Scientist: The target is a single-stranded DNA-binding protein from Actinomycetes: MYGKLTERQWKLIAKNPDSYTGRTYVVYGQVTQFDAATGTDAFRANVGGRNLTYEFEYDTNTLLQGDAGRLSDLVQDDEFQAKVTVLGSFSYDTQIGGETTVPLLRVDSIKVL

The starting antibody Fv is: VH: QVQLVQSGGGVVQPGRSLKLSCLASGYTFSKSVMNWVKQRPGRGLEWIGRIRISTGRLHYNQDFKDRFTISRDKSKNTLYLQMNSLRPEDTAVYYCARKLPGGFNDWGQGTLVTVSS VL: DIQMTQSPSTLSASVGDRVTITCKASENDDIEVSWYQQKPGKAPKLLIYGTDDLHTGVPSRFSGSGSGTDFTLTISSLQPDDFATYYCGQTINFPYTFGQGTKVEVK

Structure prediction before any mutation:
């Protein structure tokens, strides 16, 4: 069972994804990076909890992972609806010397919109 | 303000071809997802297909894929529908529409195509 | 393919009435519904997206609700401008599909 979200609920999850590990949701977004150099089983996207009026309103930078076959039809700029499991946070270093932390989600199913 | 201005309709005989145009303004056409929708007289709406303008990526309703082709010219801000081997049941108003994540936010005024002998 | 079935096909109503139109999806596949209004000779106009979000400029007497396979458009107090045909639609699965329409006409 994958829960529907309000934008407020998504913002709360995105603020502290570790507290929601194992929870399952329907999310929406637009792919920002999916290339062969980063792997066939992960991509980056701007994600929101609702199917929004404009794609630029998806504003949460998120790392998504899943079975490569399931992700094979996805390309940059595609908009999607996905059933996901929260895996927690993923952190990486930025060029300016800070650390960026984003939600990490497992894709259980995905549809191009 | 968003405008979608359609042209190219008319009366044609069965078996002939026709190309419809949809001129877009008031938004960034090159980043949009554009669609064609058919409406027969007194009938509901039927989606034909769509194109992501930036990449040219297409999705079609299988009922139309064999005879109808969607294309665009990014430099002219224009969406096209090529209709081949026209039949009387293709008689309809054809709409272009811009899809945003939630649905079809902007529609052209519609173009009437009449297929009769 | 996900078929969208509206009911009723035709609805007679008077100004001031509460009008309810339903839309049923053939599968429970996490569908969100958009609603459109169309008047004779005019293009459809978006009213509701995301099942329950009101499109900009649409009067607050319009509302949407639903989940799973069952979705509803409600007009809380029908106005003269609201006599029209209404369509539900989904753009979650290819092919995109619409309901067959509900004509709201003067009683």

Where does it sit?

Colleague: The heavy chain meets the target's Asn51–Glu55 stretch and acidic Asp73–Glu79 patch, while the light chain reaches Gln81, Lys83 and the terminal Lys111–Leu113. H: and L: mark antibody residues, numbered sequentially along each chain; unprefixed residues are the target's. Every structure and change in binding here is predicted, not measured.

Scientist: What does H:S54V/H:P101L/H:G102V/L:D30P do?

Colleague: It is computed to be strongly unfavorable. Originally, H:Pro101 in CDR-H3 nestles against Asn51–Glu55 and Tyr58, and L:Asp30 in CDR-L1 pairs with Lys83. The variant has no reliable pose, so the cause stays open.

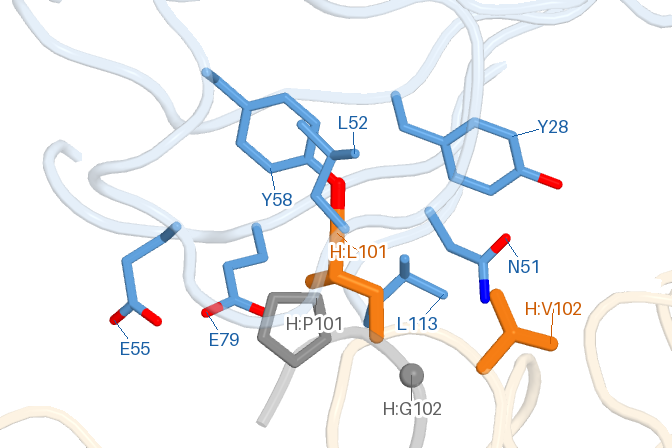
H:P101L/H:G102V near Asn51, Leu52 and Glu55, with old side chains gray, new ones orange and target residues blue. The close-ups each come from a single predicted structure, whose polar contacts are dashed; the text goes by what most predictions agree on, which may be fewer bonds.

Scientist: And H:R57A/L:E32F/L:I92T?

Colleague: The computed effect is again very unfavorable, with no dependable pose. Alanine cannot reproduce the salt bridges from H:Arg57 in CDR-H2 to Asp73 and Asp78. However, the residues that hydrogen-bond to Tyr28 and pack against Leu113 change too.

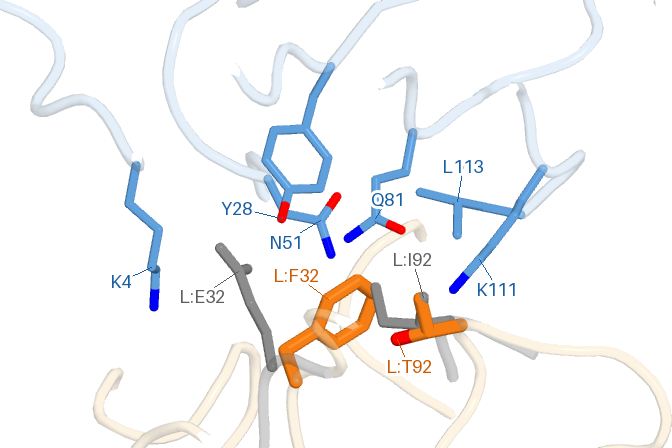
L:I92T/L:E32F near Tyr28, Lys111 and Leu113.

Scientist: How about H:R52G/H:K99R/L:D30A/L:I92K?

Colleague: That is computed to be highly unfavorable, and its placement is uncertain. It removes the charges that pair H:Arg52 with Glu79 and L:Asp30 with Lys83, and puts a charge where L:Ile92 meets hydrophobic Leu113. Any of these might contribute.

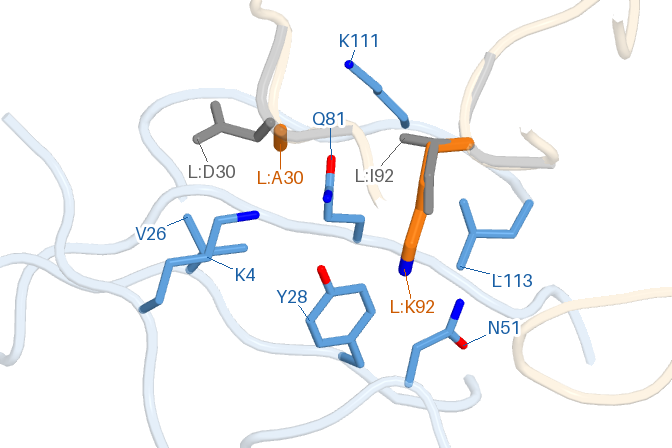
L:I92K/L:D30A laid onto the earlier pose, near Gln81, Lys111 and Leu113.

Scientist: What about L:I31L alone?

Colleague: It is computed to be neutral. This CDR-L1 isoleucine only grazes Lys4, and leucine makes no lasting contact, so little seems at stake. The starting design stays.

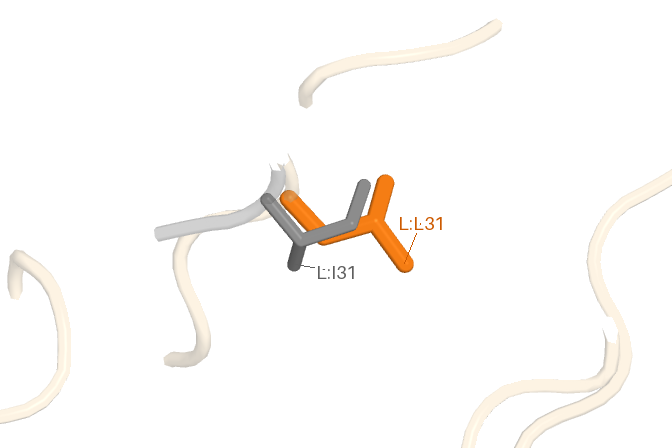
L:I31L, with no target residue close enough to draw.

Scientist: And H:T28D/H:P101G/H:N105A/L:T91I?

Colleague: This is computed to be favorable and becomes the best design so far. H:Gly101 gives up proline's packing, keeps the Asn51 hydrogen bond and adds a backbone-to-backbone bond with Thr53. Glycine has the amide hydrogen that proline lacks, which may explain that bond. The other replacements have little or no target contact, but none is tested separately.

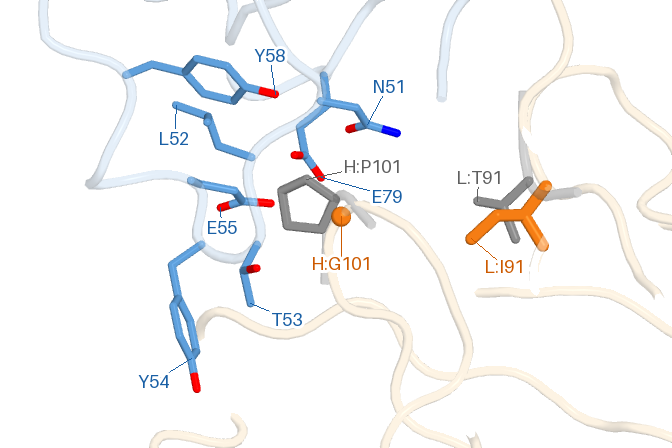
H:P101G/L:T91I near Asn51, Thr53 and Tyr54.

Scientist: What does L:D30N/L:T51D/L:H55E add?

Colleague: It too is computed to be favorable, and is carried forward as the best design so far. L:Asn30 keeps the backbone bond to Gln81 but loses the Lys83 salt bridge. In CDR-L2, L:Asp51 comes just within reach of the oppositely charged Lys4, while L:Glu55 stays off the target. These contacts don't clearly explain the gain.

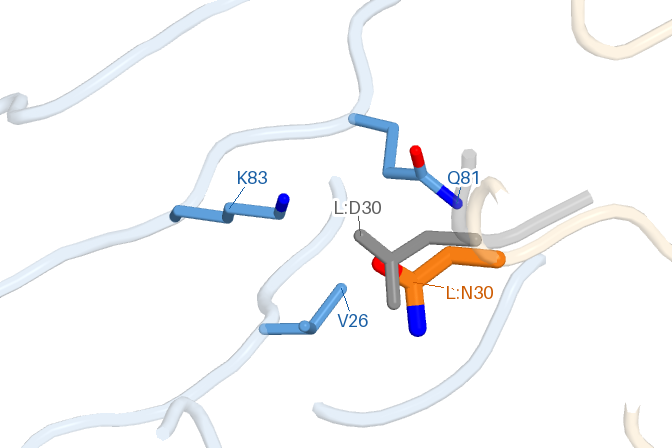
L:D30N beside Val26, Gln81 and Lys83.

Scientist: What happens with H:L100Y?

Colleague: The computed change is sharply unfavorable. Tyrosine packs against Thr53 and Tyr54 as leucine does, but the H:Gly101–Thr53 bond disappears. So do two salt bridges present in the best design so far, H:Arg52–Glu55 and H:Lys99–Glu79. The larger ring probably disturbs how CDR-H3 sits.

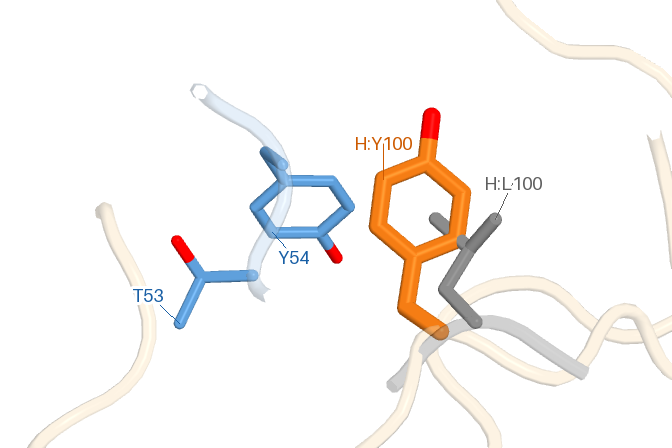
H:L100Y beside Thr53 and Tyr54.

Scientist: And H:R50Y/H:R52H/L:I92L?

Colleague: It is computed to be very unfavorable. H:Tyr50 and L:Leu92 preserve their contacts with Leu113. Histidine, shorter than arginine and mostly uncharged, loses the bridges to Glu55 and Glu79 and only brushes Asp77. The H:Arg57–Asp73 and H:Lys99–Glu79 bridges also go, plausibly outweighing a few gains elsewhere.

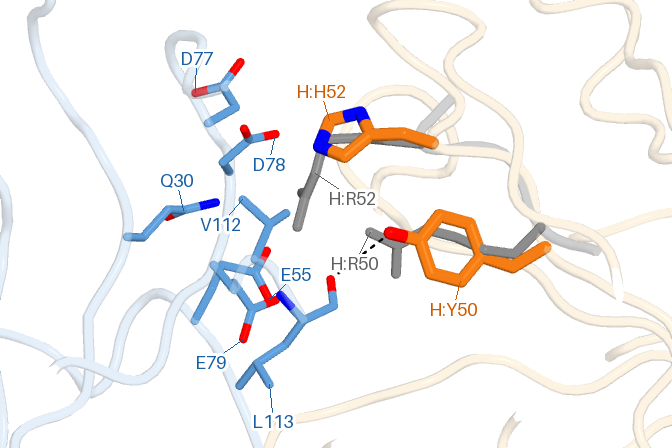
H:R52H/H:R50Y near Glu55, Asp77, Glu79 and Leu113.

Scientist: How does H:R57L/L:G50Y/L:I91Y/L:Y96G fare?

Colleague: Overall it is computed to be neutral, so it isn't kept. Leucine forfeits the Asp73 and Asp78 bridges, and the pose shifts. L:Tyr50 now packs on the target's Arg50 and hydrogen-bonds to Asn51, while H:Lys31 and H:Arg98 reach Tyr54. These gains may offset the losses.

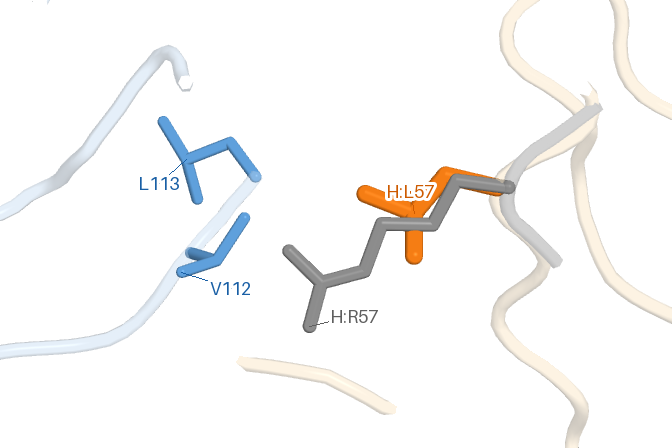
H:R57L near Val112 and Leu113, with the old binder laid onto the new pose.

Scientist: What about H:G101P/L:E55H/L:I91Y?

Colleague: That comes out as strongly unfavorable in the computation. Proline regains much of its packing but loses the Thr53 backbone bond, and the H:Arg52–Glu55 and H:Lys99–Glu79 bridges break. The light-chain replacements make little contact, so I suspect proline, though it isn't isolated.

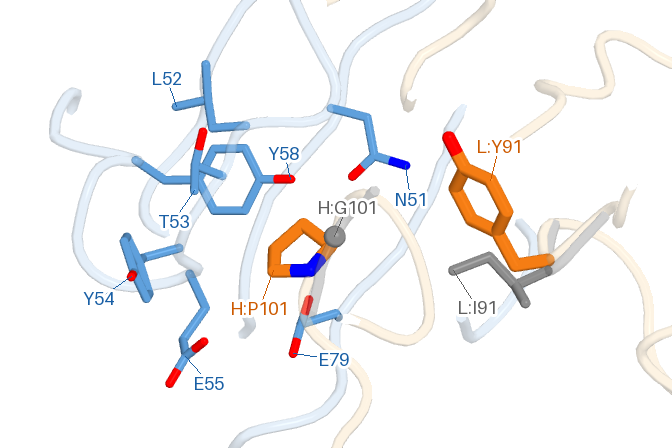
H:G101P/L:I91Y near Asn51, Thr53, Glu55 and Glu79.

Scientist: And L:D29N?

Colleague: No real change is computed, and aspartate stays. Asparagine keeps this CDR-L1 residue's backbone bond to Lys111 without the salt bridge, suggesting that the charge is dispensable.

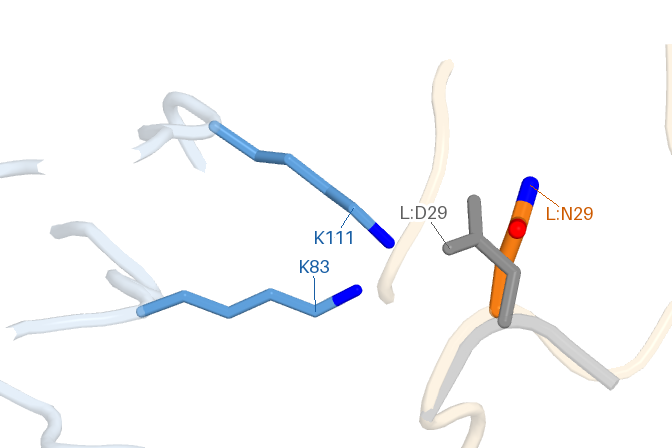
L:D29N near Lys83 and Lys111.

Scientist: What does H:G101P/H:F104I/L:N30D/L:I92N give?

Colleague: It is computed to be heavily unfavorable. L:Asp30 recovers the Lys83 bridge, L:Asn92 still touches Leu113, and H:Ile104 lies off the target. With proline present, the Thr53 backbone bond and H:Arg52–Glu55 bridge again vanish, strengthening my suspicion without settling it.

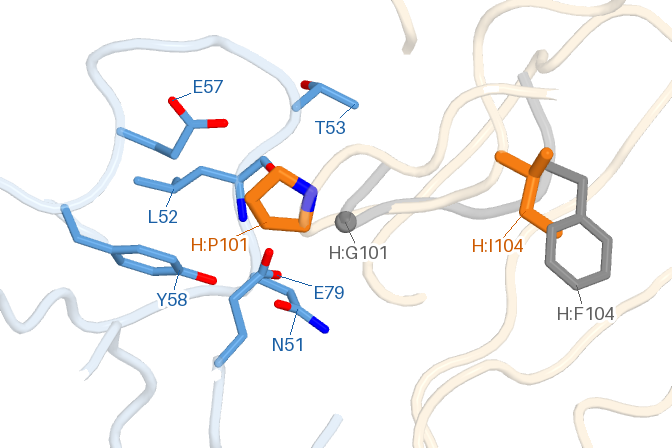
H:G101P/H:F104I near Leu52, Thr53 and Tyr58.

Scientist: How about H:R52K/H:S54L/L:D29E/L:I92L?

Colleague: The computed result is unfavorable. H:Lys52 retains Glu55 and Asp77 but misses Glu79, perhaps because one amino group spans fewer partners than arginine's broad tip. H:Lys99 loses Glu79 too. H:Leu54 cannot make serine's hydrogen bond to Asp77, and L:Glu29 drops the Lys111 bridge, so the cause may be shared.

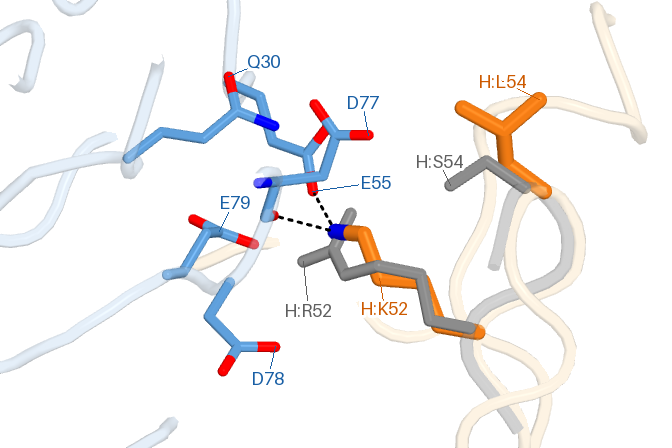
H:R52K/H:S54L near Glu55, Asp77 and Glu79.

Scientist: And L:I91L?

Colleague: This replacement is computed to be favorable, giving a new best design so far. Both side chains merely graze Leu113 from CDR-L3, and H:Gly101 loses its Asn51 bond, so the contacts offer no explanation. Leucine might fit better within the antibody itself.

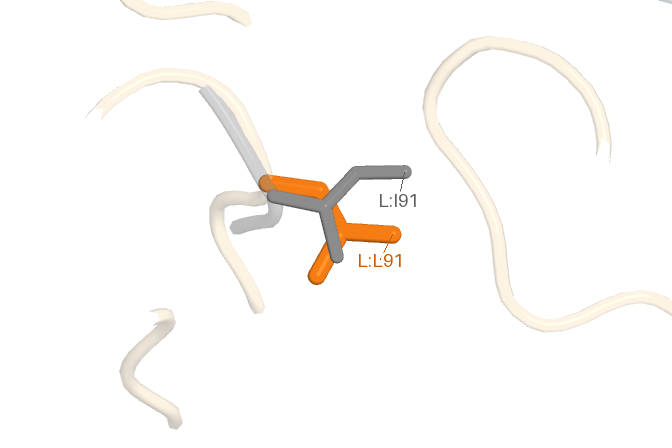
L:I91L, with no target residue near enough to show.

Scientist: What comes of H:S54R?

Colleague: It is computed to be neutral and is not adopted. Arginine turns a glancing contact with Asp77 into a salt bridge, while L:Glu32 loses a hydrogen bond to Asn51. Another charge pair here apparently brings no net benefit.

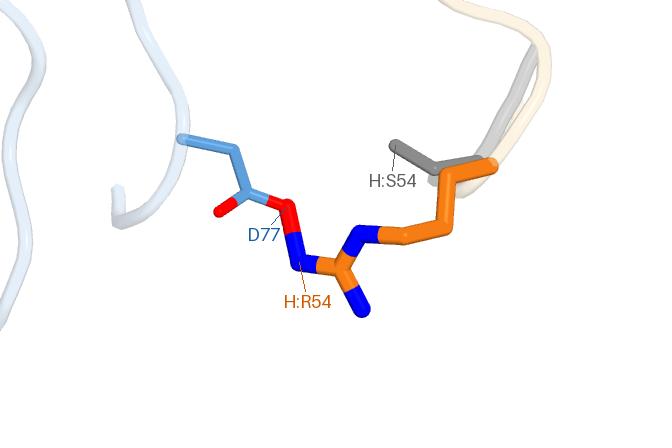
H:S54R beside Asp77.

Scientist: And H:L100I/H:G101S/L:N93Y?

Colleague: Its computed effect is severely unfavorable, with no trustworthy pose. It alters both CDR-H3 residues that hold Thr53, plus the CDR-L3 asparagine that hydrogen-bonds to Lys111. Added branching or bulk could interfere, but I can't say where.

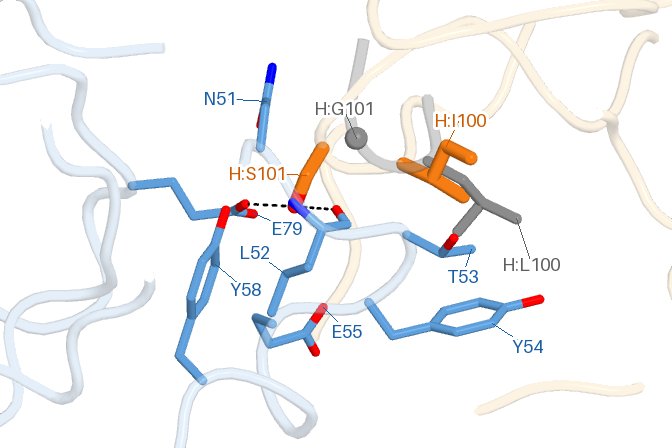
H:G101S/H:L100I near Thr53, Tyr54 and Glu55.

Scientist: What about H:R57Y/H:H59F/H:L100A?

Colleague: That is computed to be strongly unfavorable. H:Tyr57 loses arginine's hold on Asp73, Val75 and Asp78, and H:Phe59 makes no lasting contact. The small H:Ala100 reaches Thr53 but no longer Tyr54. The H:Arg52–Glu55 and H:Lys99–Glu79 bridges also break, as they do with tyrosine at that position.

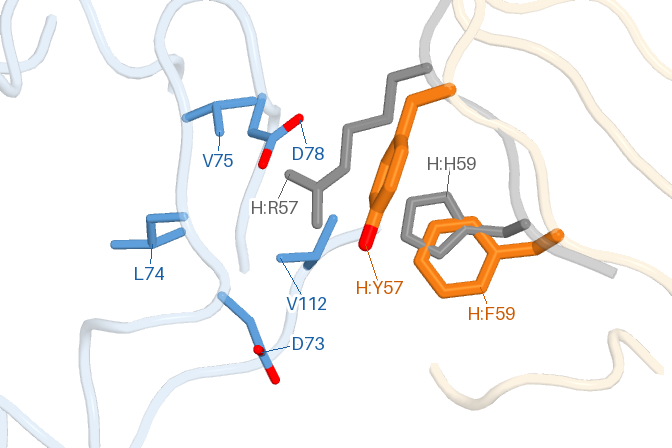
H:R57Y/H:H59F near Asp73, Val75, Asp78 and Val112.

Scientist: Which design is best overall?

Colleague: The one carrying H:T28D/H:P101G/H:N105A and L:D30N/L:T51D/L:H55E/L:T91L. It is computed to be far more favorable than the start, with a confidently predicted interface in which L:Asp51 forms a salt bridge with Lys4.

Its sequences are: VH: QVQLVQSGGGVVQPGRSLKLSCLASGYDFSKSVMNWVKQRPGRGLEWIGRIRISTGRLHYNQDFKDRFTISRDKSKNTLYLQMNSLRPEDTAVYYCARKLGGGFADWGQGTLVTVSS VL: DIQMTQSPSTLSASVGDRVTITCKASENDNIEVSWYQQKPGKAPKLLIYGDDDLETGVPSRFSGSGSGTDFTLTISSLQPDDFATYYCGQLINFPYTFGQGTKVEVK

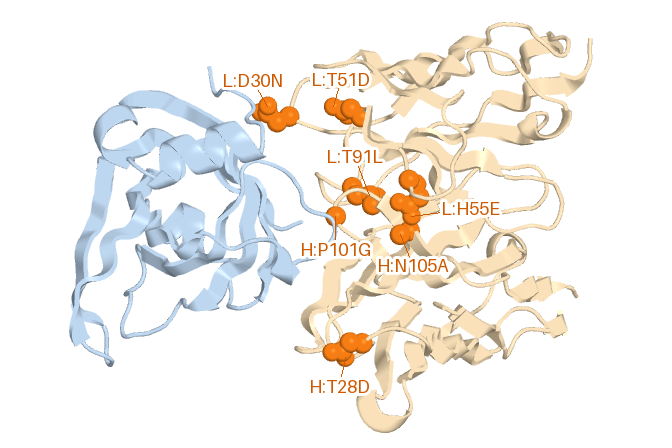
The final complex, with the target pale blue, the binder pale orange and side chains that differ from the start as orange spheres.

Scientist: So what does this target want from a binder?

Colleague: The predictions favor positive side chains facing its acidic patch: H:Arg52 to Glu55 and Glu79, H:Lys99 to Glu79, and H:Arg57 to Asp73 and Asp78. That last arginine is lost without cost only in a design with a shifted pose and new contacts.

Against Thr53 and Tyr54, they favor a medium-sized hydrophobic residue, H:Leu100, followed by H:Gly101 with its backbone free to hydrogen-bond.

At the target's terminus, the best design uses hydrophobic L:Ile92 and L:Phe94 on Leu113, with hydrogen bonds from H:Arg50 to Leu113 and L:Asn93 to Lys111. Leucine is preferred over isoleucine at L:91, and neutral polar residues appear sufficient at L:29 and L:30.

The predictions argue against tyrosine at H:100 and, less directly, against proline at H:101 or shorter side chains at H:52. An extra salt bridge need not help, whereas disrupting those to Glu55 and Glu79 repeatedly accompanies weaker predicted binding.